A lone cysteine lies at the heart of this site on the target, a four helix bundle protein from Bacteroides sp. The starting design, an 82-residue minibinder, rests its third and fourth helices against it.

Target sequence: MMQNFEKLEVWQQARILVNDIYAITREFPEEERYGLTPQLRRAAISISSNIAEGAGRVSPKDQKHFFTMAFGSIYEVLSQIILSFDLGFINEDILQKIRTQIKTISGQLACLSSYIDKKINNSTPKP

Starting binder: SIDYDKMSDKELDKAALKEFGDIDLEEFLANKDDQSFEDVEAQSGAIERAFDWVLDRVKDPKKRQKVDDKLDAMRKAIIDSF

Predicted structure:
């Protein structure tokens, strides 16, 4: 039986991004073994982990916290993938593919995060 | 093969809607008070996929920017509906 987060399209997109980052960084120079390779992988995994954890929380405030952390990790991946292009580790086609994946994930998170904000505001006692 | 860079904005919208068929942003926005988390996730995901489909095919930078601007506007419309 699939868990709640496994049914989320945004988590599935983050899962694909993790696999793509691993495939990309597998081709990075060996010298990056303690540089961009592990940093990109950790940041990408963080996106999927924070989405999954947010999906499992009952409290809308907890959900918001984890989705906010996922946003932070998205920006970290974007920054590091741009640097990887500047350093010549990836070509422009790969850069644009990752940019598109990141835009898709952050667009969905923005919509979901705003919906959660509505739930937080509606659950607050009104004057 | 099809030259998506020469399509009008209306033709691109039509092509994307044909590929993803069941996107009804107008109906989604009209039912804003009855939306579940799952409804928001499904509609926002479908919109993102439709625009990814277009951006995979349009290479002209000016047309890509117009598509991006439209996606941003639709995303904002969903967010503002809450």
């Amino acid at each position: 039986m699939m868990q709640n987060f496994e049914k989320l399209e945004v988590w599935q997109q983050a899962r694909i991004l993790v696999n793509d980052i691993y495939a990309i960084t597998r081709e990075f120079p060996e010298e990056e073994r303690y540089g961009l390779t592990p940093q990109l992988r950790r940041a990408a995994i963080s996106i999927s982990s924070n989405i999954a954890e947010g999906a499992g929380r009952v409290s809308p405030k907890d959900q918001k916290h984890f989705f906010t952390m996922a946003f932070g990790s998205i920006y970290e991946v974007l920054s590091q993938i741009i640097l990887s292009f500047d350093l010549g580790f990836i070509n422009e086609d790969i850069l644009q593919k990752i940019r598109t994946q990141i835009k898709t994930i952050s667009g969905q998170l923005a919509c979901l995060s705003s919906y959660i904000d509505k739930k937080i505001n509606n659950s607050t006692p009104k004057p | 093969s099809i030259d998506y860079d020469k399509m009008s904005d209306k033709e691109l919208d039509k092509a994307a809607l044909k590929e993803f068929g069941d996107i009804d942003l107008e109906e989604f926005l009209a039912n804003k008070d009855d939306q579940s988390f799952e409804d928001v996730e499904a509609q926002s995901g479908a919109i993102e996929r439709a625009f990814d489909w277009v951006l995979d095919r349009v290479k002209d930078p000016k047309k890509r920017q117009k598509v991006d601007d439209k996606l941003d506007a639709m995303r904002k419309a969903i967010i503002d509906s809450f």

All structures and outcomes here are computed from a structural model, so they are plausible but unmeasured. Each candidate edits the template, meaning the best binder so far.

## Candidate 1: Two lysines

The edits p.Gly45Lys and p.Ala46Lys fall in binder helix 3, where Gly45 grazes target Glu9 and Gln108 and Ala46 has no lasting contact. Predicted affinity is far lower than the template's, and both are dropped. No reliable bound arrangement emerges. A lysine may not fit where glycine sat, but neither edit is tested alone.

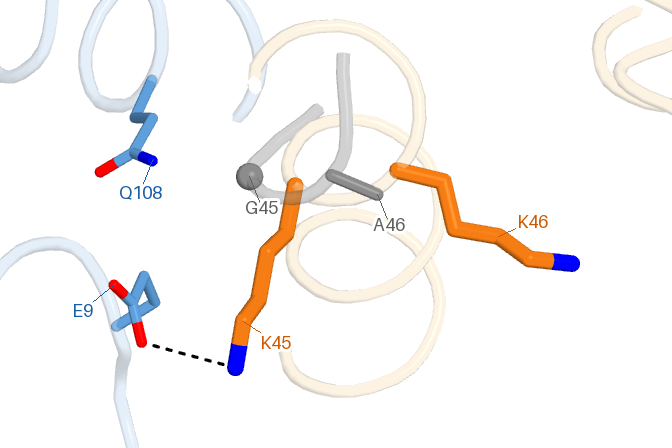
The edits p.Gly45Lys and p.Ala46Lys near target Glu9 and Gln108, with old side chains gray, new ones orange and target residues blue. These views use one predicted model apiece and draw its polar contacts as dashes; the text counts only contacts that most of the models share.

## Candidate 2: Alanine at 68

In helix 4, p.Asp68Ala removes an aspartate that forms a salt bridge with target Lys103. With it in place, predicted binding stays level, and the template stands. Alanine makes no lasting contact, so the bridge seems worth little, as is common for charge pairs exposed to water.

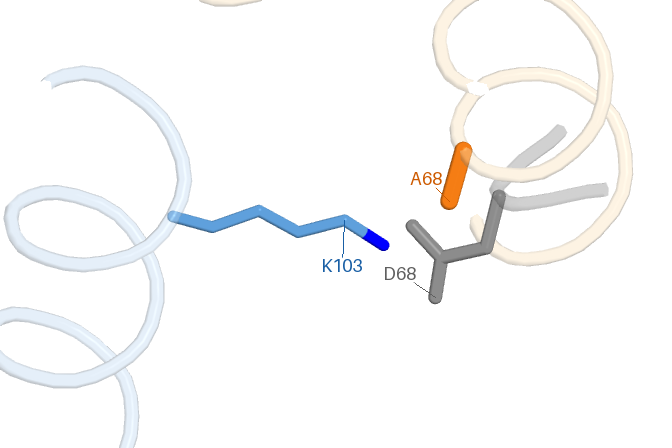
The edit p.Asp68Ala beside target Lys103.

## Candidate 3: Valine at 37

The edit p.Phe37Val replaces a helix 3 ring nestled among target Leu8, Phe67, Leu112 and Tyr115. Versus the template, this variant is predicted to be much the weaker binder, and is discarded. The model cannot place it with confidence. Valine is hydrophobic, but probably too short to fill this pocket.

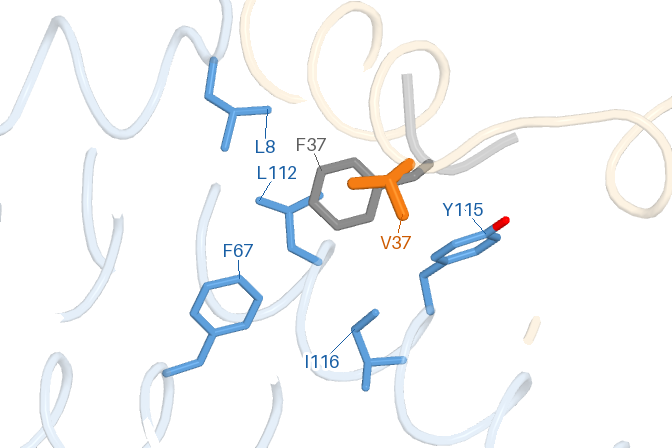
The edit p.Phe37Val among target Leu8, Phe67, Leu112, Tyr115 and Ile116.

## Candidate 4: Isoleucine at 48

Glu48 in helix 3 leans on target Thr104. Applied to the template, p.Glu48Ile is computed to be binding-neutral, and is not kept. Isoleucine reaches target Gly107 and Gln108 as well, while binder Val40 loses touch with target Leu112. Gains and losses may cancel.

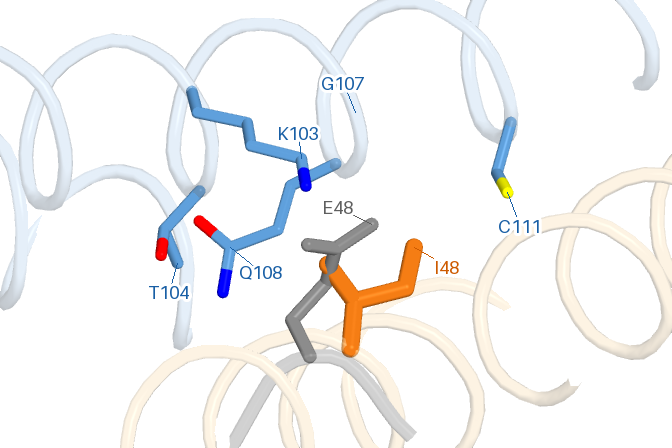
The edit p.Glu48Ile near target Thr104, Gly107 and Gln108.

## Candidate 5: Asparagine at 37

The edit p.Phe37Asn puts an amide in place of the ring lying against target Leu8, Phe67, Leu112 and Tyr115. Modelled affinity is far below the template's, so Phe37 stays. No convincing complex forms, presumably because a small polar group leaves the oily pocket unfilled and is costly to bury.

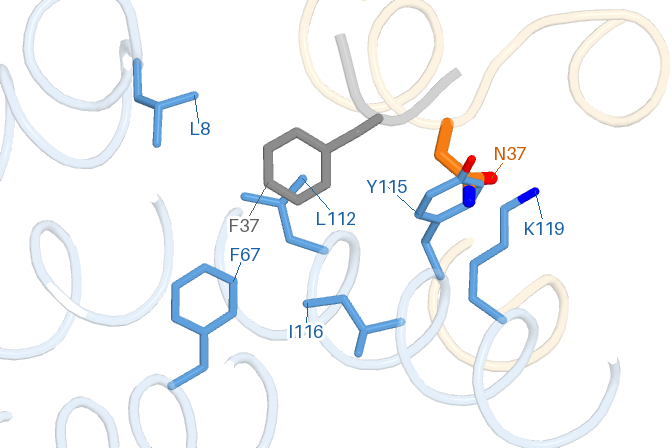
The edit p.Phe37Asn, overlaid on the template's pose, with target Leu8, Phe67, Leu112 and Tyr115.

## Candidate 6: Positions 37 and 41

Here p.Phe37Ala removes that same ring, while p.Glu41Gln neutralizes a helix 3 glutamate that hydrogen-bonds to the backbone of target Glu9 and Val10. With both in place, predicted binding falls steeply, and neither is kept. The binder's placement becomes uncertain. Losing the ring could explain this alone, so glutamine's own effect is unknown.

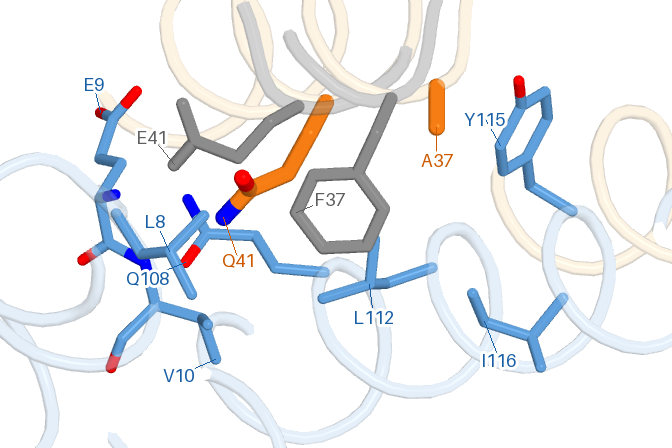
The edits p.Phe37Ala and p.Glu41Gln near target Leu8, Glu9, Val10, Leu112 and Tyr115.

## Candidate 7: Tyrosine at 36

The edit p.Ser36Tyr enlarges a loop residue, just before helix 3, that only brushes target Tyr115. Against the template, the variant is expected to bind far more weakly, and is set aside. It has no dependable docking position. The ring might crowd the loop, but the contacts do not settle the cause.

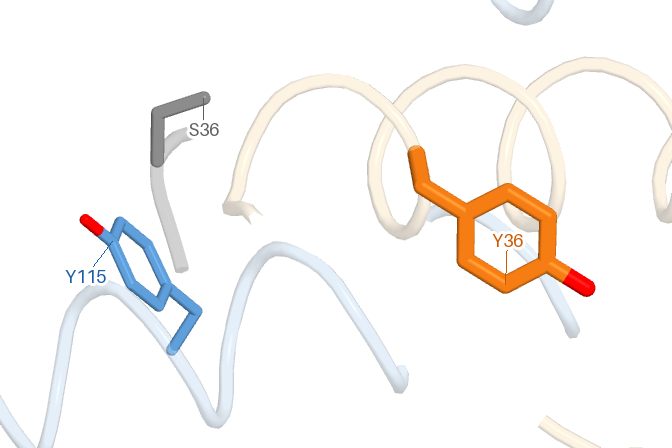
The edit p.Ser36Tyr, overlaid on the template's pose, beside target Tyr115.

## Candidate 8: Tyrosine at 41

Besides bonding to the target's backbone, binder Glu41 rests against target Leu8, Glu9 and Leu112. Applied to the template, p.Glu41Tyr strongly disfavors predicted binding and is rejected. The model finds no trustworthy fit. A bulky phenol probably cannot reproduce the carboxylate's hydrogen bonds in this space.

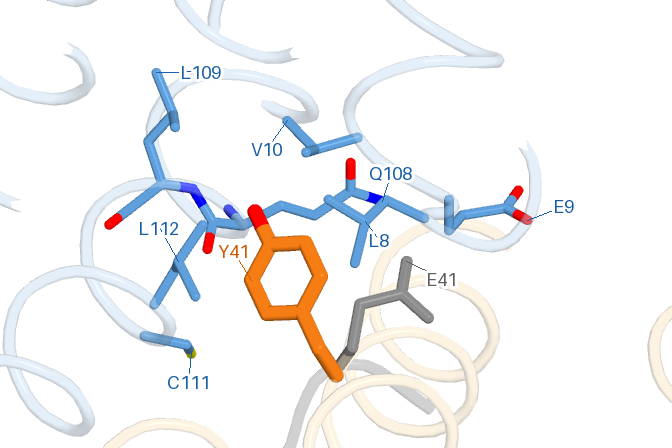
The edit p.Glu41Tyr near target Leu8, Glu9, Val10 and Leu112.

## Candidate 9: Positions 41 and 51

The edit p.Glu41Asp shortens the backbone-binding acid, which sits near the like charge of target Glu9. Alongside it, p.Phe51Ile changes a helix 3 residue with no persistent target contact. Predicted affinity is higher than the template's, and both edits are carried forward.

Asp41 keeps the hydrogen bonds to target Glu9 and Val10 without the close approach of negative charges. Ile51 stays off the interface, and binder Ile79 gains a backbone hydrogen bond to target Ser114. Reduced repulsion is a plausible reason, though neither edit can be credited separately.

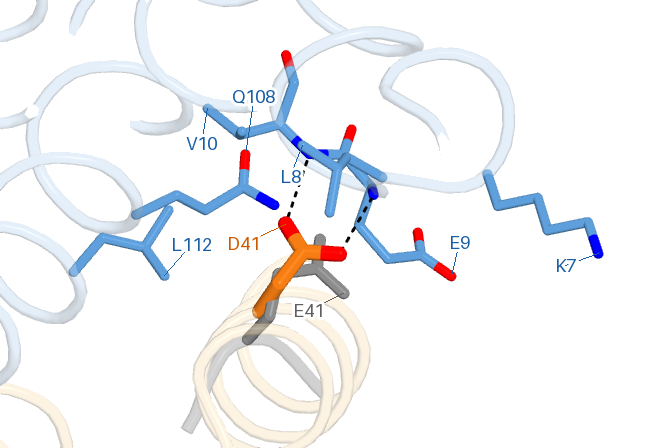
The edit p.Glu41Asp near target Leu8, Glu9, Val10 and Leu112.

## Candidate 10: Isoleucine at 82

The edit p.Phe82Ile changes the binder's terminal residue, which lies across target Ser114, Tyr115 and Lys118. With it in place, modelled binding falls, so Phe82 stays. Isoleucine touches the same residues, but backbone hydrogen bonds from binder Gln35 to target Tyr115 and from binder Ile79 to target Ser114 disappear. The broad ring may help seat this end of the interface.

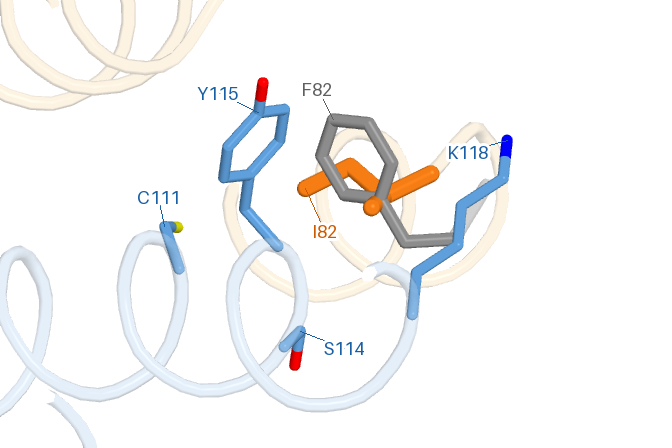
The edit p.Phe82Ile against target Ser114, Tyr115 and Lys118.

## Candidate 11: Glutamine at 68

The edit p.Asp68Gln removes the charge from a residue that now only skims target Lys103. Versus the template, the variant is predicted to be an equally good binder, and is not adopted. Glutamine's contact is just as faint, suggesting a peripheral position.

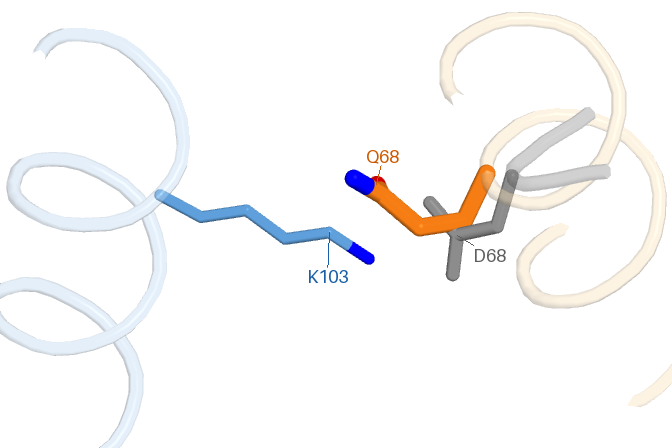
The edit p.Asp68Gln beside target Lys103.

## Candidate 12: Asparagine at 41

The edit p.Asp41Asn preserves the shape, but not the charge, of the acid bonded to the backbone of target Glu9 and Val10. Applied to the template, it heavily disfavors computed binding, and Asp41 stays.

Asparagine retains the packing and the bond to target Glu9 but loses the one to Val10. These target residues begin a helix, where free backbone NH groups welcome a negative charge. An amide, with only one accepting oxygen, probably caps that helix less well.

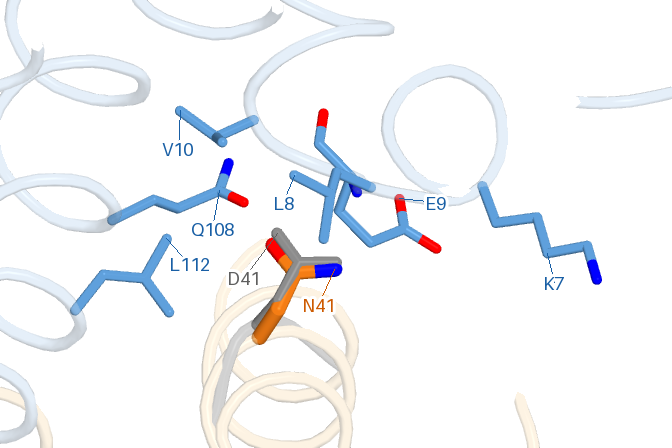
The edit p.Asp41Asn near target Leu8, Glu9, Val10 and Leu112.

## Candidate 13: Valine at 79

In helix 4, p.Ile79Val trims a side chain touching target Ala110, Cys111 and Ser114. Predicted affinity is about the same as the template's, which is retained. Valine gives up packing against target Ser114 but keeps the backbone hydrogen bond to it and the other contacts, which apparently suffice.

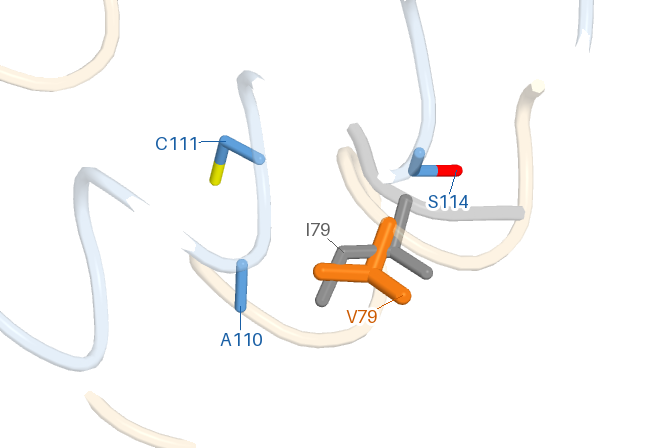
The edit p.Ile79Val against target Ala110, Cys111 and Ser114.

## Candidate 14: Phenylalanine at 75

The edit p.Arg75Phe replaces a helix 4 arginine that touches target Lys103 and Gly107, bonding to the lysine's backbone while close to its positive charge. With the edit in place, predicted binding rises, and this becomes the template.

The ring spreads over target Thr104, Gly107, Gln108 and Cys111. Binder Glu48 gains a hydrogen bond to target Gln13, while binder Gln35 loses its bond to target Tyr115. Glycine leaves a hollow on a helix surface, and covering it with a flat ring while removing repulsion likely explains the gain.

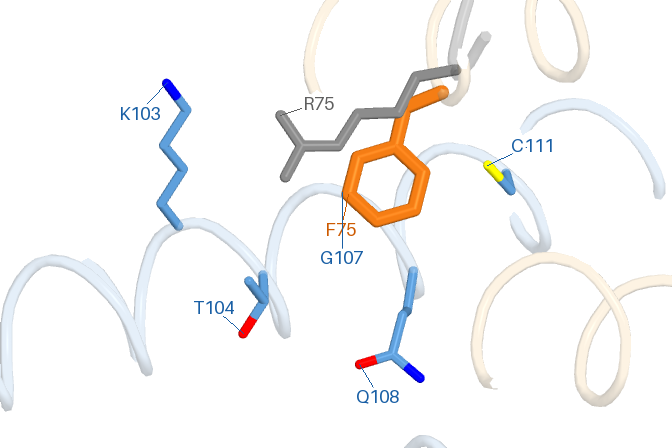
The edit p.Arg75Phe near target Lys103, Thr104, Gly107, Gln108 and Cys111.

## Candidate 15: Tryptophan at 41

The edit p.Asp41Trp puts the largest side chain where aspartate meets target Leu8 and the backbone of Glu9 and Val10. Versus the template, the variant is modelled as a far weaker binder, and is discarded. Its bound position is unresolved. As with tyrosine, added bulk and the missing carboxylate are the likely causes.

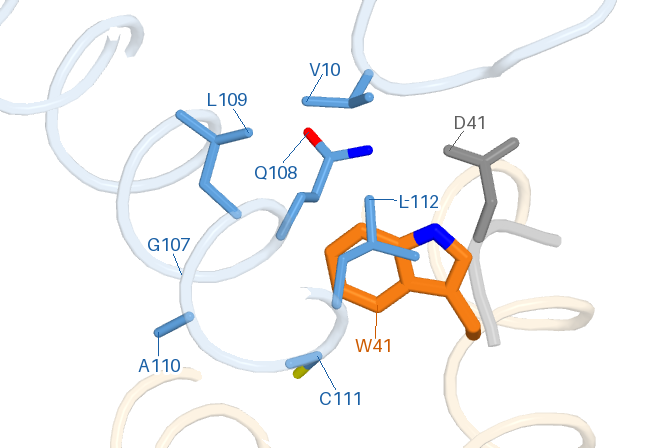
The edit p.Asp41Trp, overlaid on the template's pose, near target Val10, Gln108, Cys111 and Leu112.

## Candidate 16: Alanine at 48

Binder Glu48 now hydrogen-bonds to target Gln13 and touches target Thr104 and Gln108. Applied to the template, p.Glu48Ala favors predicted binding and is carried forward.

Alanine loses target Gln13 but keeps the other two contacts, and binder Leu55 now meets target Thr100. A small side chain may let the helices settle together without burying a charge. That would fit the lack of gain from bulkier isoleucine, although it was tried on an earlier template.

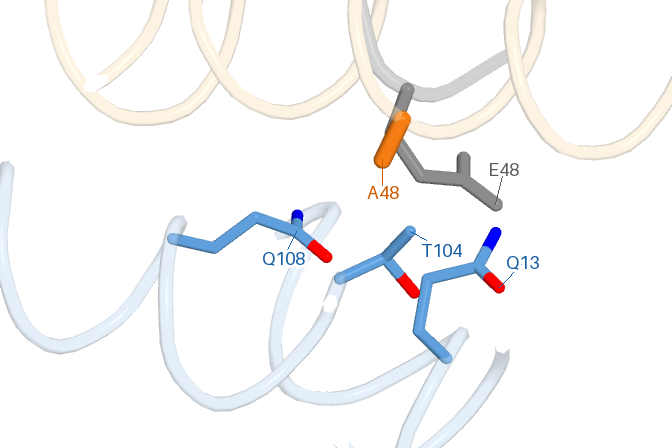
The edit p.Glu48Ala near target Gln13, Thr104 and Gln108.

## Candidate 17: Tyrosine at 75

The edit p.Phe75Tyr adds a hydroxyl to the ring covering target Thr104, Gly107, Gln108 and Cys111. Computed affinity roughly matches the template's, so Phe75 stays. Tyrosine holds only target Gly107 and Cys111, while binder Asp68 regains its salt bridge to target Lys103. Covering that glycine and cysteine may be what matters most.

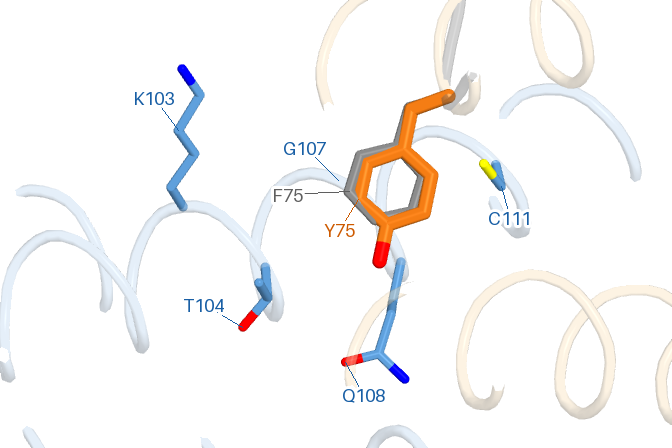
The edit p.Phe75Tyr near target Lys103, Thr104, Gly107, Gln108 and Cys111.

## Candidate 18: Arginine at 55

In helix 3, p.Leu55Arg puts a charge where leucine meets target Thr100. With it in place, expected binding stays level, and the template is unchanged. Arginine keeps that contact, binder Asp68 moves against target Lys103, and binder Ala48 loses target Thr104. Arginine's hydrocarbon stem probably stands in for leucine.

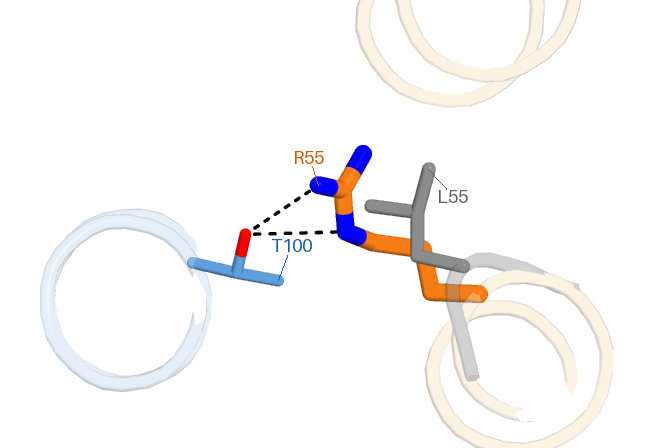
The edit p.Leu55Arg beside target Thr100.

## Candidate 19: Glutamate at 68

The edit p.Asp68Glu lengthens an acid that scarcely reaches target Lys103. Versus the template, the variant is predicted to bind about equally well, and is not kept. Glutamate does rest against the lysine, but this outlying contact again seems to add little.

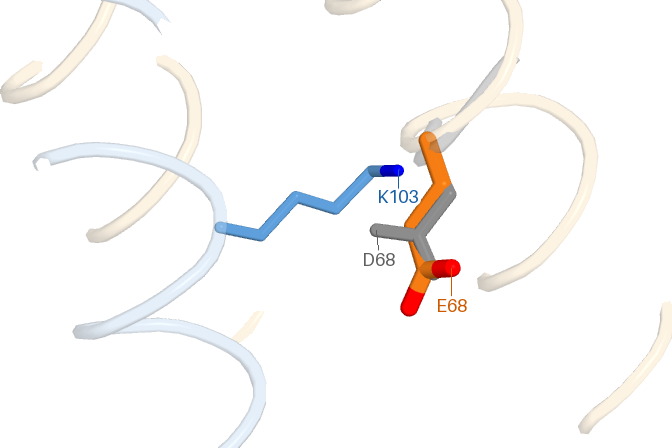
The edit p.Asp68Glu beside target Lys103.

## What this target wants

The best design is candidate 16, which carries p.Glu41Asp, p.Glu48Ala, p.Phe51Ile and p.Arg75Phe. It is predicted to bind far better than the starting design, with a confidently modelled interface.

Final binder: SIDYDKMSDKELDKAALKEFGDIDLEEFLANKDDQSFEDVDAQSGAIARAIDWVLDRVKDPKKRQKVDDKLDAMFKAIIDSF

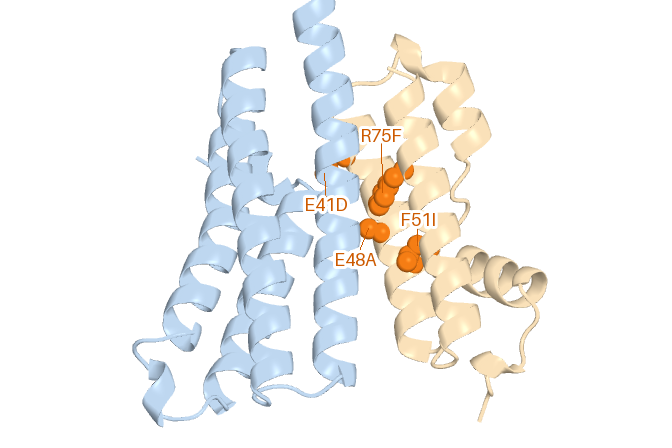
The whole final complex, with the target pale blue, the binder pale orange and side chains that differ from the start as orange spheres.

The predictions favor two anchors on binder helix 3. Position 37 wants a large hydrophobic side chain, here phenylalanine, in the pocket of target Leu8, Phe67, Leu112, Tyr115 and Ile116. Position 41 wants a carboxylate facing the backbone of target Glu9 and Val10. Aspartate may be the better acid, though it arrived with a second edit.

Around these anchors, the model prefers an aromatic ring at binder position 75 over target Gly107 and Cys111, a small residue at binder position 48, and phenylalanine over isoleucine at 82. Binder position 79 accepts isoleucine or valine, and 55 and 68 tolerate every edit tried.

The predictions argue against small or polar residues at 37, neutral or bulky ones at 41, tyrosine at 36, and paired lysines at 45 and 46.